# Editing a minibinder against a Ruminococcus competence regulator

The target was the negative regulator of genetic competence, sporulation and motility from Ruminococcus.

Target sequence: MTVDKLGDNKLLIKLDESDMENFELDFGKMSLENEDNQKVIIGLMRLACCRAGLDTNGKNVKIEAFSFGNECCILVTANPKKRKYRLKKSDSGLCWKMANASDFLNAVEVLYRSNICCRKSSAYEMSGNYYLVFDYFSLPKHMIRVLSEYGERQKHRNAAARVRENANLLCHTDAVAVIGKFLV

Starting binder sequence: SKTTYYFSLEDENGNPKPYAMEVDEDSEDGPIGEGDFDSKLTEDQIEEVKEIMGEYLDVNVELEEIN

Structure prediction before any mutation:
């Protein structure tokens, strides 16, 4: 039995007539449905990969067998297992609820006077409650402190999405600046 | 229309590896983009990709593995 590495992801295993007899392999019965042949082939592949230094951990391994009279060649190919990820808009944003208009306007005024950039901010009203929604991964500590003084952070995953869907829109973009300008 | 965004992530040895995500910026519902990666992303890598793509797209995003 000989093992040749072809490039960085392939092995060629050559089995002569003696090897075929020693491993009790029948090339005509190389179906993967035959459990005994599978065990022998997997064992040979593992030995060959170890000997040649081919890493198969976490990879897609393809095995192809070719007959040459009473001899056999086995081509082992180890392909990286691609992991596909999808990107989608977040259904959860950063959301604060203020219980009344006074708390809402105070929060906006303090944020505006603090000269903190909050361009991706939106404001909503529903049933006498007021909401500030922020389309950011995180907020500055100073903003969080102000928002939490006047309102309550809505921590459930869909809080921002519920507000966007169900509440009355007061200001879609740059809400702190747009509303804050009228308070000073 | 569809746009491809390129970036790099460091592997476990600190070597930069190139990746890309294709984004359909006209999509309003469901997945807006996809990309292929050489291995399962760690939590740190997931957050890094979300930050990179969030900056490119100026929106908050989620990243999920598809089998």

Every structure and outcome here came from computational prediction, and none was measured.

## The binder's strands and loops

The first mutant, V23I+S27I+P31M, was predicted to bind about as well as the starting design, which remained the parent sequence. The edits added hydrophobic bulk to the binder's second strand and the loop after it, but neither design could be placed reliably on the target.

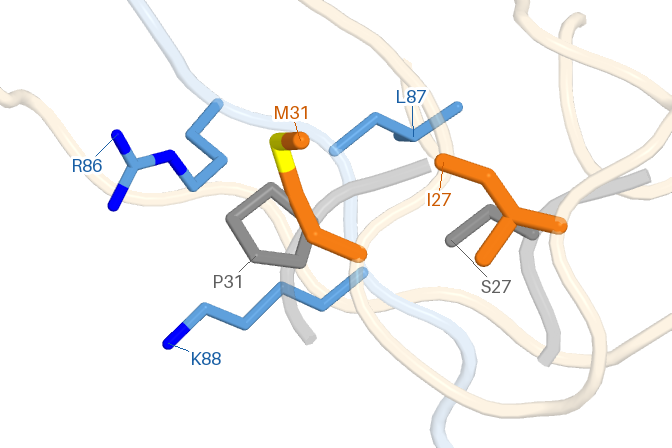
Binder edits P31M+S27I are overlaid near target R86, L87 and K88, with old side chains in gray, new ones in orange and target residues in blue. These views use one predicted model apiece and draw its polar contacts as dashes; the text counts only contacts that most of the models share.

G30H+I32V+D36H made no real difference in silico. Histidines in a loop and the third strand, with a smaller side chain at position 32, left the binding mode unresolved.

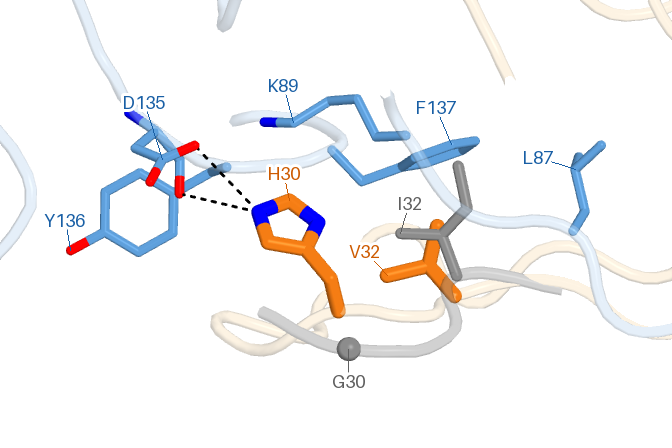
Binder edits G30H+I32V are overlaid near target L87, K89 and F137.

S27N+S39N+L63F was predicted to be harmless but no help. With asparagines in two loops and an aromatic ring on the fourth strand, the binder still had no dependable contacts to interpret.

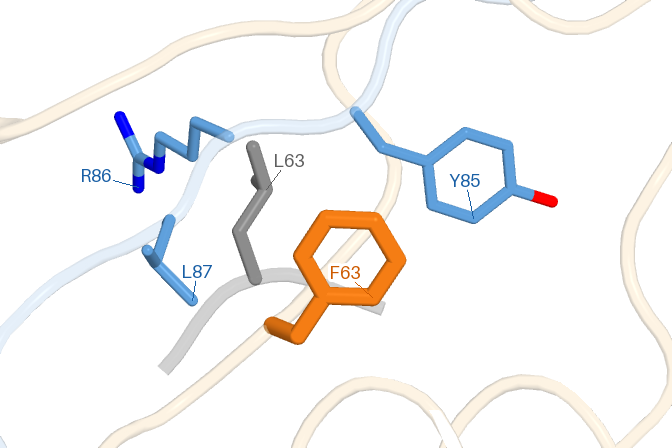
Binder edit L63F is shown with target Y85, R86 and L87.

G30A+I32M+L63E underperformed in silico. It restricted a flexible loop position, swapped a third-strand side chain and put a charge on the fourth strand. Both designs had uncertain placements, so contacts could not explain the decline.

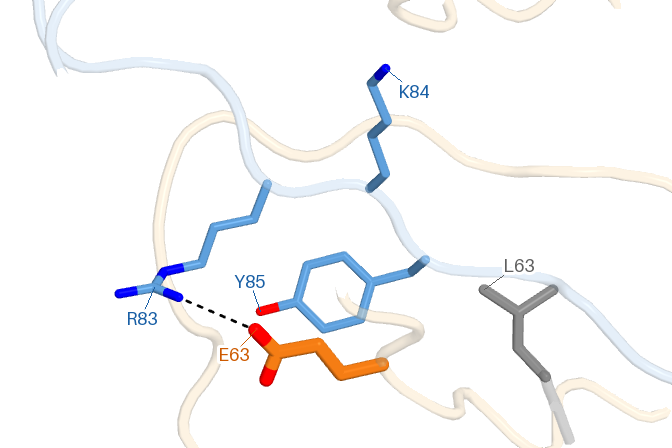
Binder edit L63E is overlaid near target R83, K84 and Y85.

I66A, in the loop at the binder's C-terminal end, was predicted to bind better and became the parent sequence. The binder now took a defined position, with its A66 making a backbone hydrogen bond to target K84 and resting against target K84 and R86. This edit alone was responsible, though the reason was unclear, since isoleucine offers the same backbone groups as alanine.

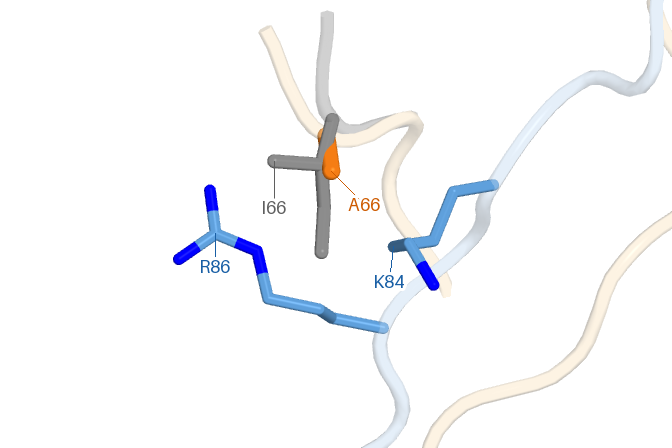
Binder edit I66A is overlaid near target K84 and R86.

## Along the target's K82 to K89 stretch

P31Q+K40A+E51M was predicted to be harmful. The binder's loop residue P31 had shared a backbone hydrogen bond with target K89, whereas Q31 lay against target R86. Binder A40 stayed peripheral, and M51 in the helix only grazed target F137, where E51 had packed. Binder I32 gained a backbone bond to target L87, but binder D58 and E62 lost contacts with target K120 and K88, respectively. Together, these shifts suggested a less favorable alignment along the target strand.

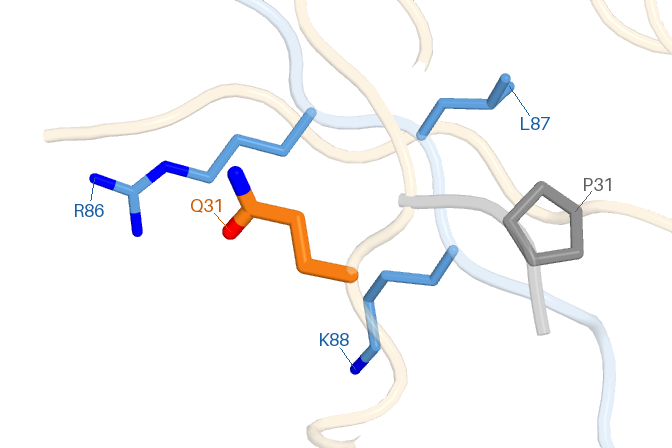
Binder edit P31Q is overlaid near target R86, L87 and K88.

D36E left predicted binding about the same and was not kept. The longer third-strand side chain still met target K82 but lost its salt bridge to target K84, while binder E34 switched its own bridge from target K84 to R86. This basic stretch seemed to offer acidic residues alternative partners.

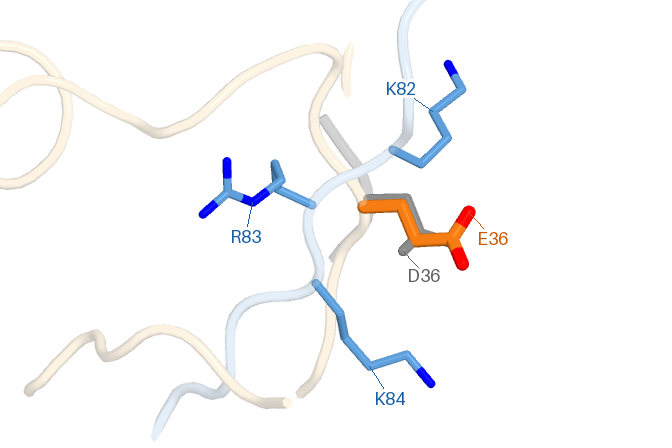
Binder edit D36E is shown with target K82, R83 and K84.

Next door, G35L was predicted to bind far worse. Binder G35 had paired its backbone with target Y85, and with leucine the complex lost its defined arrangement. Glycine fits tight spaces and backbone angles that other residues cannot, so a bulky replacement probably disrupted the strand pairing.

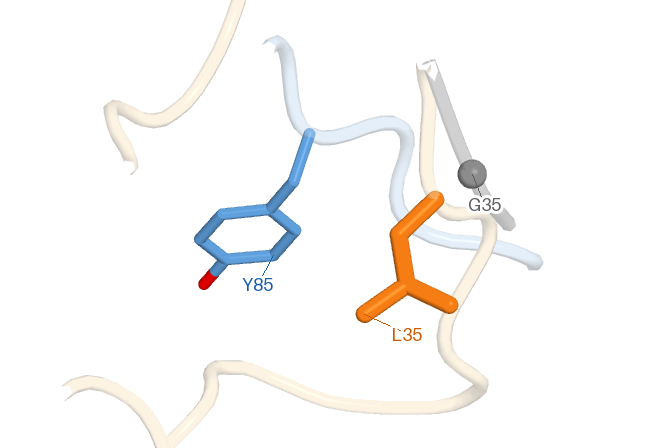
Binder edit G35L is overlaid near target Y85.

I32T+K40E+A66I roughly matched the parent sequence in silico and was set aside. Binder T32 brushed target L87 and K88, and E40 made fuller contact with target R83 than K40 had, while binder E34 lost its salt bridge to target K84. Binder I66 made the same contacts as A66, so isoleucine could fit there after all.

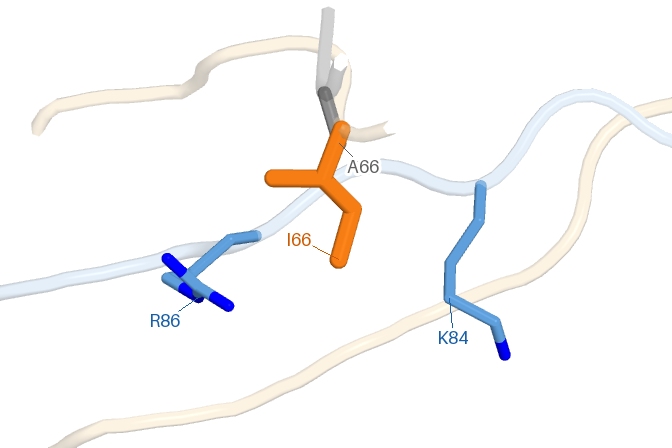
Binder edit A66I is shown with target K84 and R86.

## The binder's helix and the strands facing the target

K40L+I46L+E62Q underperformed badly in silico, leaving no trustworthy placement. In the parent sequence, K40 and the helix residue I46 had only skimmed the target. Binder E62, on the fourth strand, had paired its backbone with target K88 and packed against target K88 and S90. Removing its charge might have eased repulsion from nearby target D91, but no net benefit appeared, and the damage could not be assigned to one edit.

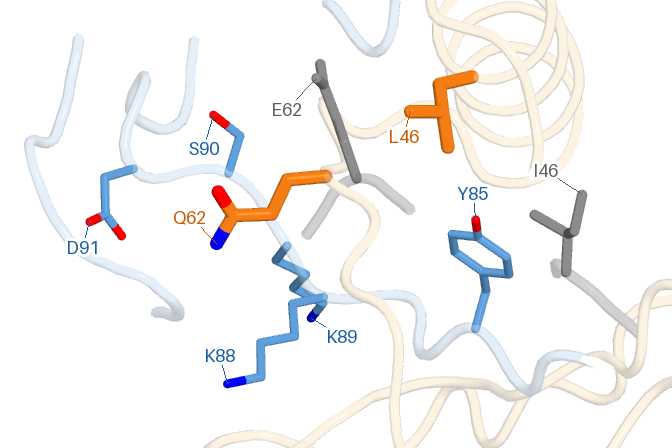
Binder edits I46L+E62Q are shown with target Y85, K88, S90 and D91.

P31K+E51F+E65D was predicted to bind worse, and its position on the target was also uncertain. All three original residues had made contacts: binder P31 with target K89, binder E51 with target F137, and binder E65 with target Y85 and, through a salt bridge, R83. A shorter aspartate may have reached that arginine poorly, and a new lysine may have been repelled by the basic strand, but neither effect was isolated.

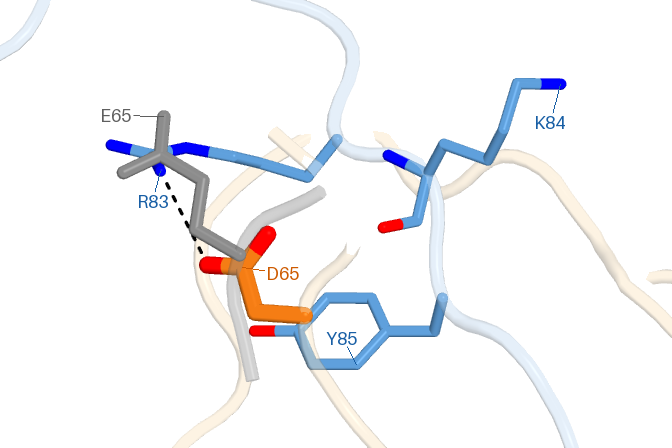
Binder edit E65D is shown with target R83, K84 and Y85.

I32T+D36E+E55R outperformed the parent sequence in silico and replaced it. In the binder's helix, R55 packed against target F137, which E55 had hardly reached. Binder T32 and E36 touched the target only lightly, while binder P31 and E34 gained packing with target K89 and K84, respectively. Arginine's long chain and flat tip suit an aromatic neighbor, making it a plausible contributor, though E55R was never tried alone.

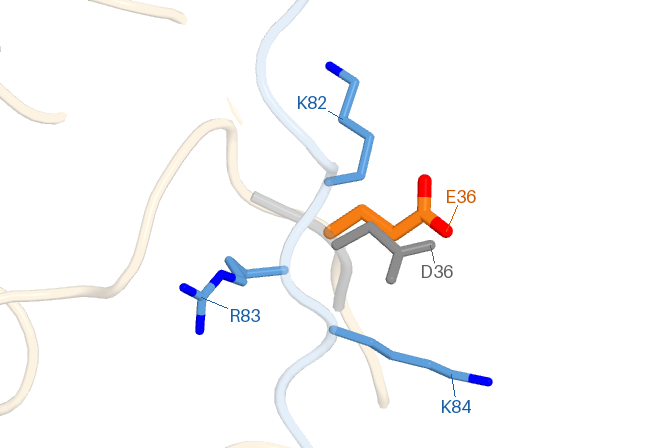
Binder edit D36E is shown with target K82, R83 and K84.

M53L, also in the helix, was predicted to be harmless, and the parent sequence stayed as it was. Both side chains packed against target L87, suggesting that this hydrophobic contact tolerated either shape.

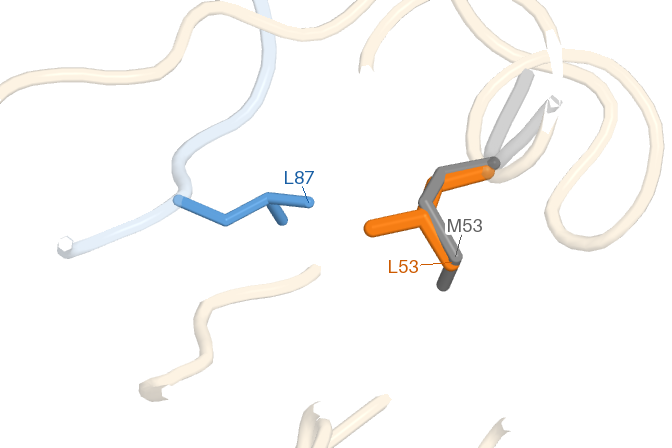
Binder edit M53L is shown with target L87.

## The binder's loops at either end of the interface

V59M was predicted to be harmful. This binder loop position kept its contact with target K89, but binder P31 lost its packing there, and binder E34 lost both packing and a salt bridge with target K84. The longer methionine may have nudged other parts of the binder out of place.

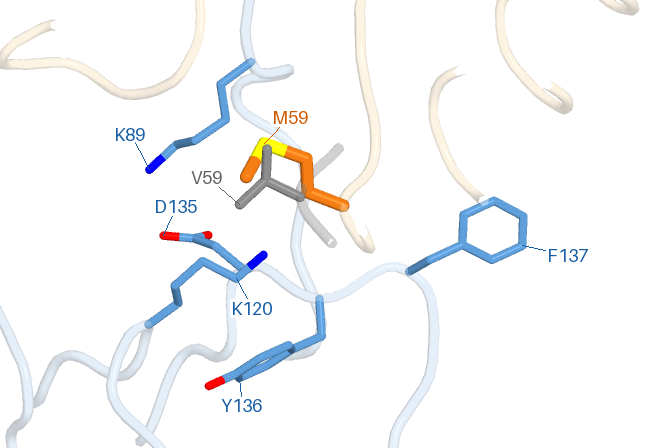
Binder edit V59M is shown with target K89, K120 and F137.

K40E+L57A+A66I was predicted to bind far better, and all three loop edits were carried forward. Binder E40 settled against target R83, a more suitable neighbor for an acid than for lysine. Binder A57 met target F137, whereas L57 had met target L87, and binder I66 preserved the contacts of A66.

Elsewhere, binder V23 gained packing with target F137, and binder E25 gained packing with target Y136 and a hydrogen bond from its backbone to target K120. In exchange, binder M21 and E34 lost packing with target L87 and K84, respectively, and binder P31 lost its backbone bond to target K89. The smaller A57 may have let the binder close in around the target's aromatic loop. K40E and A66I had earlier appeared in a neutral mutant, but on a different parent sequence, so L57A could not take sole credit.

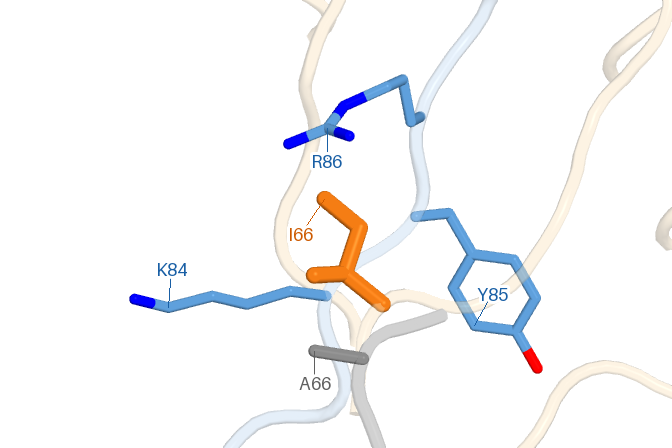
Binder edit A66I is shown with target K84, Y85 and R86.

L41I+E64Q+I66W was predicted to be very harmful, and no reliable complex remained. Binder L41 had packed against target Y85 and hydrogen-bonded to it, while binder E64 and I66 had paired their backbones with target R86 and K84. Bulky tryptophan, altered branching or the lost negative charge could each have disturbed this region.

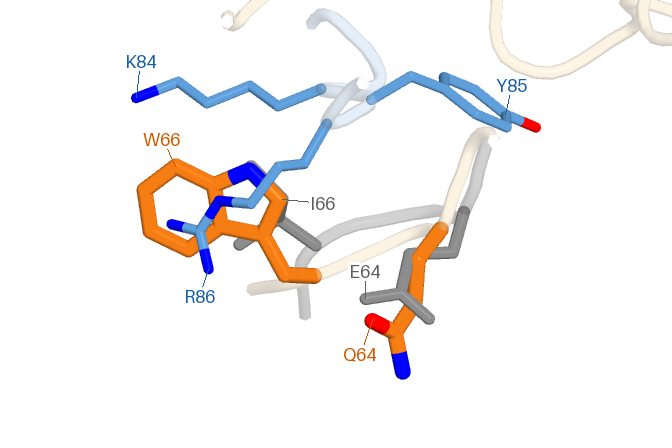
Binder edits E64Q+I66W are overlaid near target K84, Y85 and R86.

## What the target wants from a binder

The best design carried I32T+D36E+K40E+E55R+L57A, with position 66 back at its original isoleucine. It was predicted to bind far better than the start, with a confidently modelled interface.

Final binder sequence: SKTTYYFSLEDENGNPKPYAMEVDEDSEDGPTGEGEFDSELTEDQIEEVKEIMGRYADVNVELEEIN

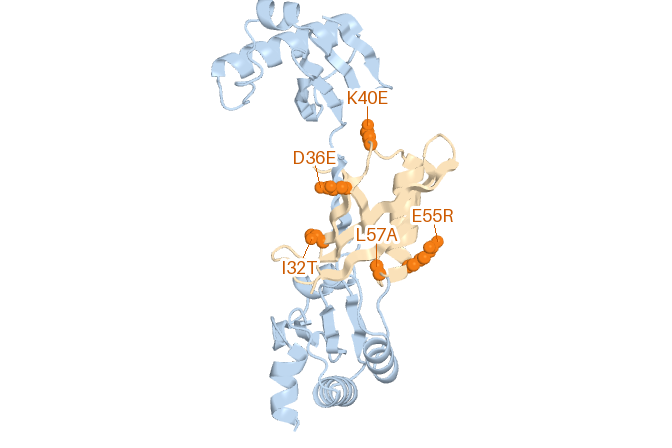
The final complex shows the target in pale blue, the binder in pale orange and the side chains that differ from the start as orange spheres.

The predictions favored backbone pairing along both edges of the target's R83 to K89 strand. Binder G33, G35 and F37 paired with target L87, Y85 and R83, while binder E62, E64 and I66 paired with target K88, R86 and K84. Glycine was preferred over leucine at binder position 35, and either alanine or isoleucine could serve at 66.

Around that pairing, the favored side chains complemented the target's. Acidic binder residues E34, D38 and E65 formed salt bridges with target R86, K82 and R83. Hydrophobic binder residues F37, L41 and L63 covered target Y85, and binder V61, L63 and either methionine or leucine at 53 covered target L87. Compact binder residues V23, P31, A57 and V59 gathered around target F137, while binder E25, D58 and N60 hydrogen-bonded to the target's loops.

The clearest things to avoid, according to the predictions, were bulk at binder position 35 and a longer side chain at 59. Combinations that replaced P31 in a well-placed binder, altered E62, E64 or E65, or put tryptophan at 66 also fared poorly, although their individual effects remained unresolved.